The site on this target, a PIN domain-containing protein from Micromonospora, poses a problem of mixed chemistry: greasy side chains lie among charges of both signs and exposed loop backbone. A binder must cover the nonpolar surface while giving the polar groups suitable partners. All structures and binding effects here are computed, and none is measured.

Target sequence: MTAEPQPPVRLILDRSALLGYAVLRTVHVGEPVHEVIEDGVRFGVPVVAAAEALNLATGKDLALLHRLLALPSCALLPERAQDLPELTFWQRRTRRFDLAAAAVAGLTHDAAVLTGEGPGYSDGIPLIHFPG

Starting binder, 86 residues: SELRDAVVAWGKLILYLARHSKKPFEEFLREELQKFMKELKEMGLGKITEEEAEEMIEIYQNIFSEDFPERAETIRKVIREVVKEN

Structure prediction before any mutation:
Amino acid sequence: MTAEPQPPVRLILDRSALLGYAVLRTVHVGEPVHEVIEDGVRFGVPVVAAAEALNLATGKDLALLHRLLALPSCALLPERAQDLPELTFWQRRTRRFDLAAAAVAGLTHDAAVLTGEGPGYSDGIPLIHFPG
Amino acid sequence: SELRDAVVAWGKLILYLARHSKKPFEEFLREELQKFMKELKEMGLGKITEEEAEEMIEIYQNIFSEDFPERAETIRKVIREVVKEN
Repeated sequence: MTAEPQPPVRLILDRSALLGYAVLRTVHVGEPVHEVIEDGVRFGVPVVAAAEALNLATGKDLALLHRLLALPSCALLPERAQDLPELTFWQRRTRRFDLAAAAVAGLTHDAAVLTGEGPGYSDGIPLIHFPG
Repeated sequence: SELRDAVVAWGKLILYLARHSKKPFEEFLREELQKFMKELKEMGLGKITEEEAEEMIEIYQNIFSEDFPERAETIRKVIREVVKEN
């Protein structure tokens, strides 16, 4: 069995995007996720964002969130020890560790962050905004 | 240190922007570092020693080494100039 390279991460979903998908069921998140799947690439989810969203969702919404996170196109992205300086810096500026984790993941993977909380990020972070 | 964390974090942001910029590299880097120096001043970190500037150069050269290995000396030159101007 030959190991195949994993498809690249082309989009980061932060906590607000996860809830936008699973709770709000907004096309502004659903369509980008669908496009990632159709293009045969991946969307990345910081582990802290997933953990927080899983604690906020209940019932059918929680079931949908679990299905999203289980997709082959979903890359769960742990916070890495080597990223400690930028996690520290961006957490200080955003005052939210989940936003900092998403920003670091985006910069690491050369991918924009899909977010309903755009004003919470520092200027210059590559974002795709949706109404949250 | 707070300064070192800022240098690393902003350096990786500038690398991201460099991959997507159509400007000549030196012009682009100077503009982004001028923005960074302004941010450092607002954080109370704007007084950078010569030793700290040399560390910043090493950090940036490492950050840019995979995508822009040929720019190492340009990075050194521009950082020294921008730090001296501030």

The binder's first helix lies across the target's P85, F89, W90 and L107, while its second reaches F89 and R93. Substitutions are always in the binder, and each trial is compared with the parent sequence, the best design so far.

## Trial 1

Problem: Does A6I/A9M/L13H leave binding unchanged?

Solution: No, predicted binding drops sharply. In the parent's first helix, A6 touches target F89, A9 sits against target E86, F89 and W90, and L13 contacts target W90 and L107. The variant has no reliable placement. Enlarging two alanines may crowd the interface, and histidine may suit the greasy patch poorly, but these effects cannot be separated.

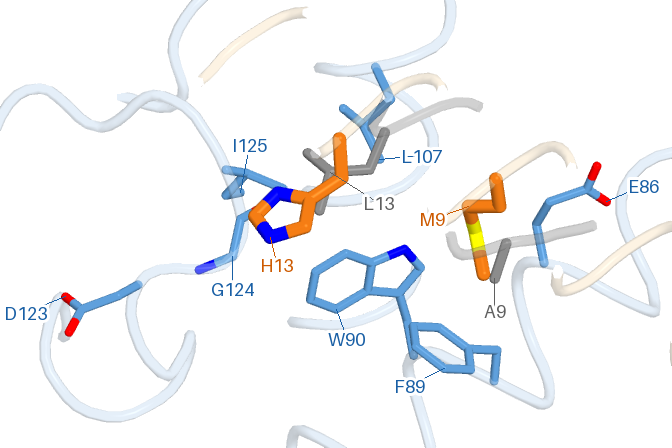
A9M and L13H near target E86, F89, W90 and L107, with old side chains gray, new ones orange and target residues blue. Throughout, dashed lines are the polar contacts of just the one model drawn; the text goes by what most predictions agree on, which may be fewer bonds.

## Trial 2

Problem: Does E39H weaken the interaction between binder and target?

Solution: Yes, the predicted interaction is far weaker. E39, in the second helix, forms a salt bridge with target R93. Histidine is shorter and usually uncharged, so it probably cannot replace that pairing, and the variant's position becomes uncertain.

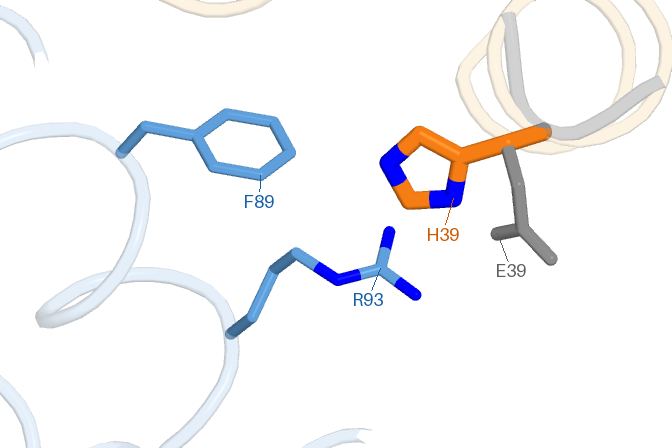
E39H, laid onto the parent's pose, near target F89 and R93.

## Trial 3

Problem: Does D5N strengthen the binder's hold on the target?

Solution: Yes, it strengthens predicted binding, and D5N is carried forward. D5, early in the first helix, touches target P85 and T88; asparagine keeps only P85. Removing a charge near target E86 might help, but the contacts do not explain the gain.

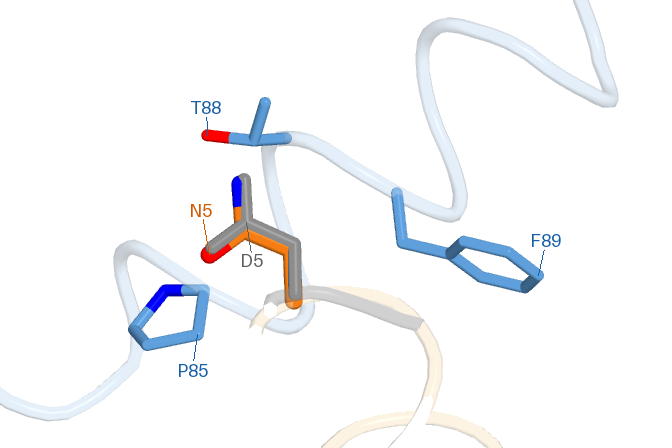
D5N beside target P85, T88 and F89.

## Trial 4

Problem: Does R4E/R19K/E39M leave binding unchanged?

Solution: No, computed binding goes down, and the parent stays. Position 4 loses a faint contact with target P85. R19's salt bridge to target D110 dwindles to a glancing touch with lysine. M39 trades the bridge to target R93 for packing against F89 and R93. Losing two charge pairs is a plausible cause.

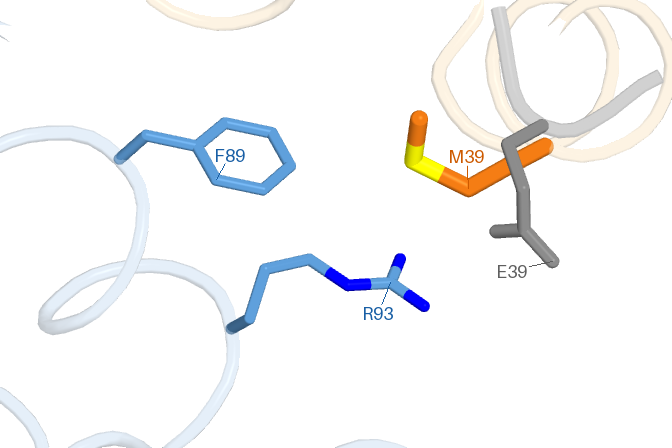
E39M beside target F89 and R93.

## Trial 5

Problem: Does L13R weaken the interaction?

Solution: Yes, the modelled interaction weakens greatly. L13 nestles against target W90, L107 and G124. Arginine keeps W90 and hydrogen-bonds to the target's D123 backbone, but gives up the other two. Although binder N5 gains target T88, W10 loses target W90 and R19 loses its bridge to target D110. A long, charged side chain apparently disrupts this nonpolar patch.

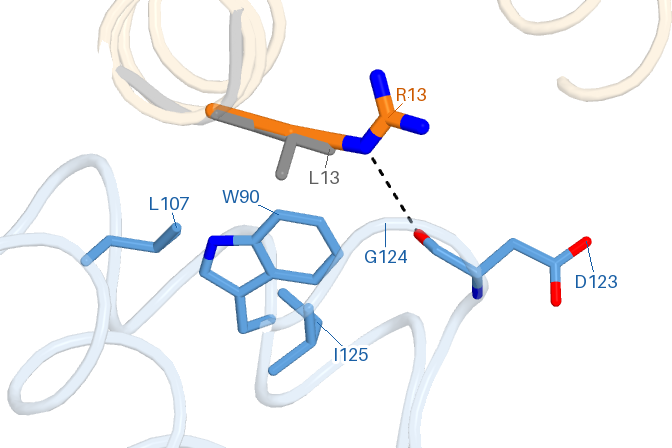
L13R among target W90, L107, D123, G124 and I125.

## Trial 6

Problem: Does N5D/K12R/Q34N strengthen the binder's hold?

Solution: No, predicted binding gets weaker. Position 5 still touches target P85, and position 34, in the second helix, has no lasting target contact either way. R12 rests against target E86 without the salt bridge K12 makes. That loss may matter, though the restored D5 could also contribute.

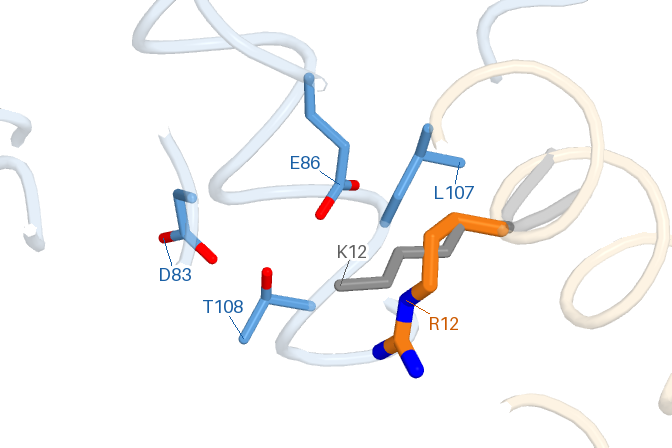
K12R near target D83, E86, L107 and T108.

## Trial 7

Problem: Does E2Q/N5H/M43K leave binding unchanged?

Solution: No, predicted binding falls steeply. In the parent, E2 pairs with target R92, N5 touches target P85, and M43 of the second helix lies on target F89. The variant finds no dependable pose. Lysine would bring positive charge toward an aromatic ring flanked by arginines, a possible cause that this trial does not isolate.

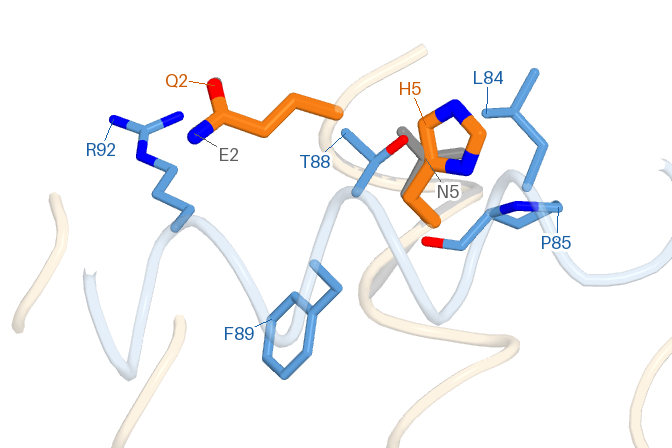
N5H and E2Q, laid onto the parent's pose, near target P85, T88, F89 and R92.

## Trial 8

Problem: Does E39A weaken the interaction?

Solution: Yes, it is predicted to weaken it severely. Alanine cannot make E39's salt bridge to target R93, and the binder's placement becomes unreliable. Histidine fares similarly, while the methionine variant keeps a pose. This suggests that position 39 needs reach, ideally with a negative charge.

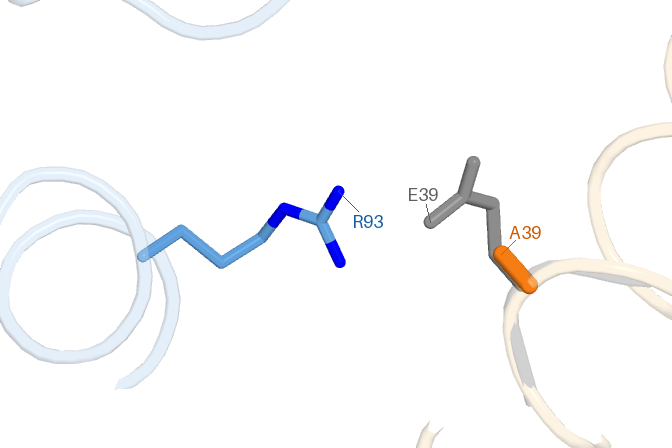
E39A, laid onto the parent's pose, near target R93.

## Trial 9

Problem: Does L17H strengthen the binder's hold?

Solution: Yes, computed binding strengthens, and L17H joins the parent sequence. L17, in the first helix, only grazes target G124, whereas histidine hydrogen-bonds to its backbone. Binder L13 also gains contact with target I125. The polar ring probably helps by satisfying exposed loop backbone, which leucine's side chain cannot do.

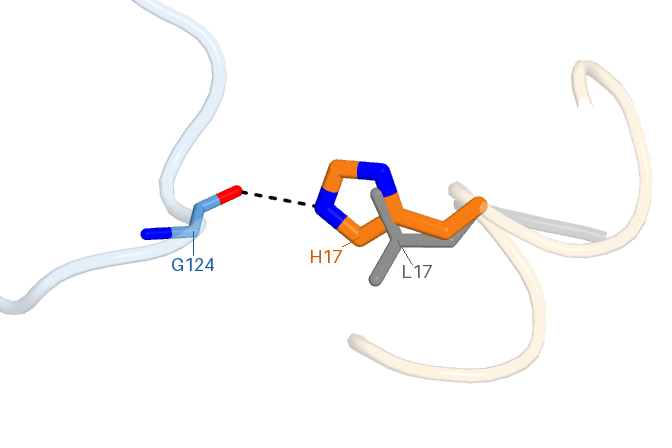
L17H beside target G124.

## Trial 10

Problem: Does R71Q leave binding unchanged?

Solution: Yes, predicted binding is essentially unchanged, and R71 stays. Neither side chain at this loop position makes steady contact with the target, which probably explains why the lost charge matters little.

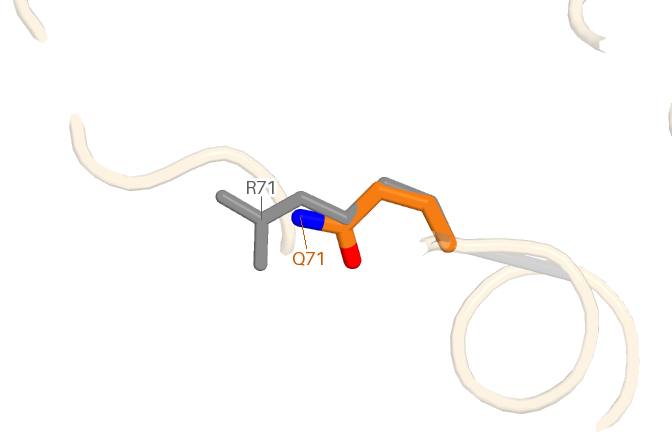
R71Q, with no target residue close enough to be drawn.

## Trial 11

Problem: Does A9F/R19L/M43R weaken the interaction?

Solution: Yes, the predicted interaction is much weaker, with no trustworthy pose. Phenylalanine may be too large for A9's place against target E86, F89 and W90. Leucine cannot form R19's bridge to target D110, and arginine puts a charge where M43 covers target F89. Any of these could be responsible.

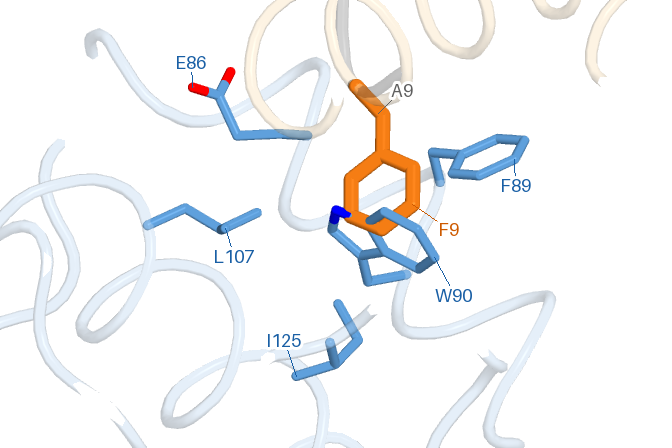
A9F, laid onto the parent's pose, near target E86, F89, W90, L107 and I125.

## Trial 12

Problem: Does E2V/K12R/Y16L strengthen the binder's hold?

Solution: No, modelled binding gets far weaker, and the pose is uncertain. Valine cannot pair with target R92 as E2 does, arginine alters the partner of target E86, and leucine replaces the broad Y16 ring that spans target L107, D110 and P126. The individual costs remain unknown.

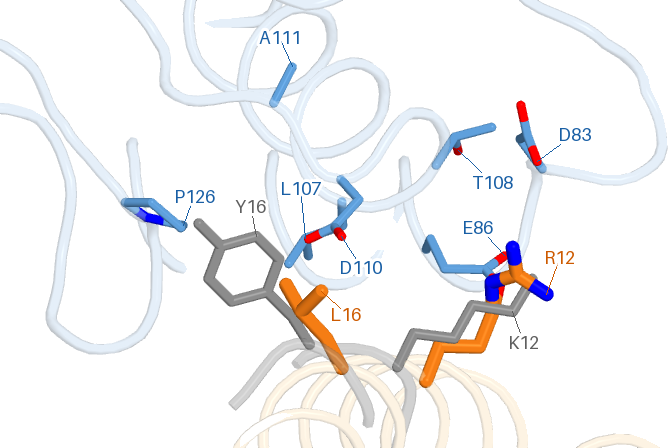
Y16L and K12R near target E86, L107, D110 and P126.

## Trial 13

Problem: Does I14A/F28L/T49S leave binding unchanged?

Solution: No, predicted binding goes up, and all three are kept. These positions, in the first helix, second helix and a loop respectively, have no steady target contact before or after. Elsewhere, binder H17 now packs against target G124, H20 packs against target D110, and E42 forms a salt bridge with target R93. The smaller side chains may let the helices settle differently, though no single substitution can be credited.

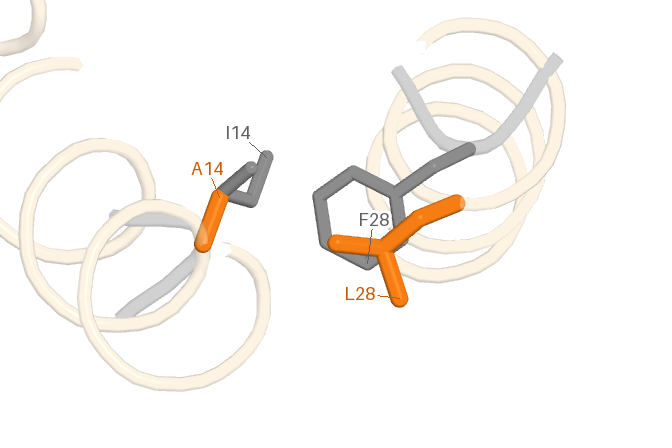
I14A and F28L, with no target residue close enough to be drawn.

## Trial 14

Problem: Does A6I weaken the interaction?

Solution: Yes, the computed interaction weakens sharply. Isoleucine touches target F89 just as alanine does, but binder E42 loses its bridge to target R93. The branched side chain may push the binder out of position, which would also fit trial 1.

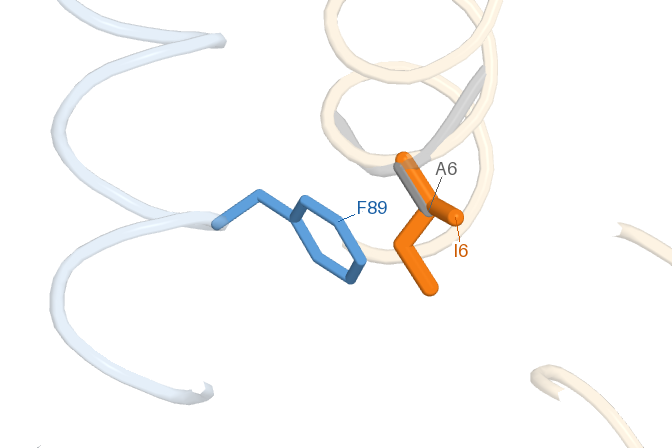
A6I against target F89.

## Trial 15

Problem: Does E2Q strengthen the binder's hold?

Solution: No, predicted binding stays roughly where it was, and E2 remains. Glutamine exchanges the salt bridge with target R92 for a hydrogen bond, which seems to suffice. The loss in trial 7 therefore more likely involves N5H or M43K.

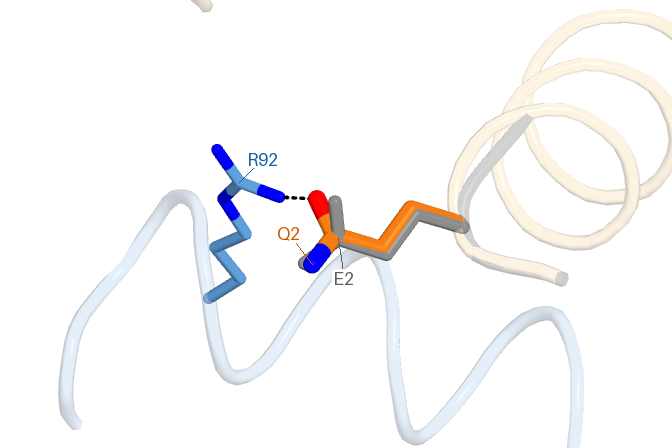
E2Q beside target R92.

## Trial 16

Problem: Does N5D leave binding unchanged?

Solution: Yes, predicted binding is about the same, and N5 stays. Both side chains touch target P85. Asparagine's advantage in trial 3 thus appears to depend on the surrounding sequence, and the contacts do not show why.

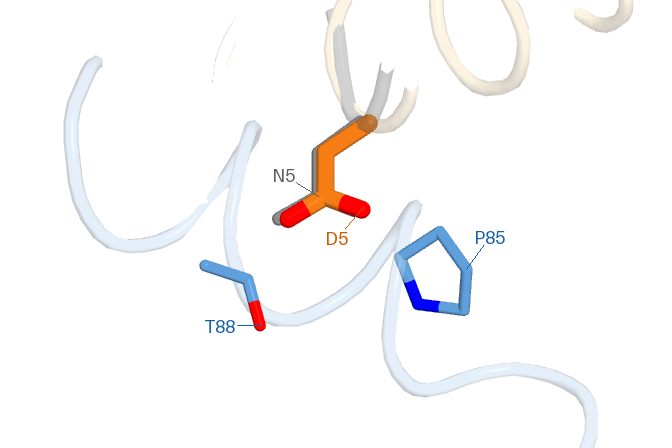
N5D beside target P85 and T88.

## What this target wants

The best design carries D5N/I14A/L17H/F28L/T49S. It has a confidently modelled interface and is predicted to bind far better than the starting binder.

Final sequence: SELRNAVVAWGKLALYHARHSKKPFEELLREELQKFMKELKEMGLGKISEEEAEEMIEIYQNIFSEDFPERAETIRKVIREVVKEN

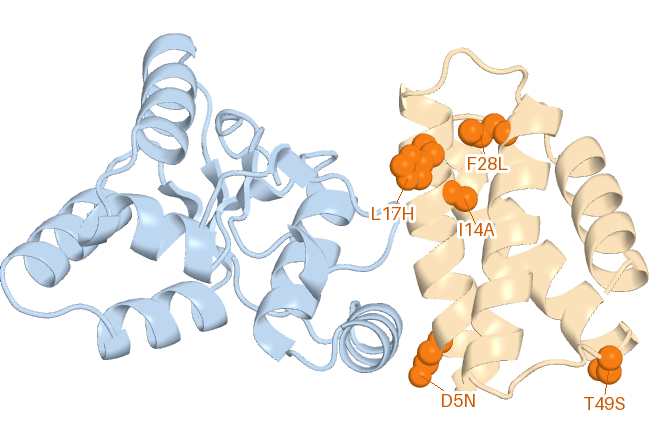
The final complex, with the target pale blue, the binder pale orange and side chains that differ from the start as orange spheres.

The predictions favor a close-fitting nonpolar center. Binder A6 and A9 lie against target F89, while W10, L13, Y16 and M43 cover the surface formed by target F89, W90, L107, I125 and P126. Position 6 should stay small and position 13 nonpolar. Alanine at 9, tyrosine at 16 and methionine at 43 look prudent, though they were changed only alongside other substitutions.

Around that center, the predictions favor matched polar partners: binder E39 and E42 for target R93, K12 for target E86, R19 and H20 for target D110, and H17 for the target's G124 backbone. Position 2 accepts glutamate or glutamine, and position 5 accepts asparagine or aspartate in the final design. The clearest things to avoid are branched bulk at 6, a positive charge at 13, and a short, neutral side chain at 39.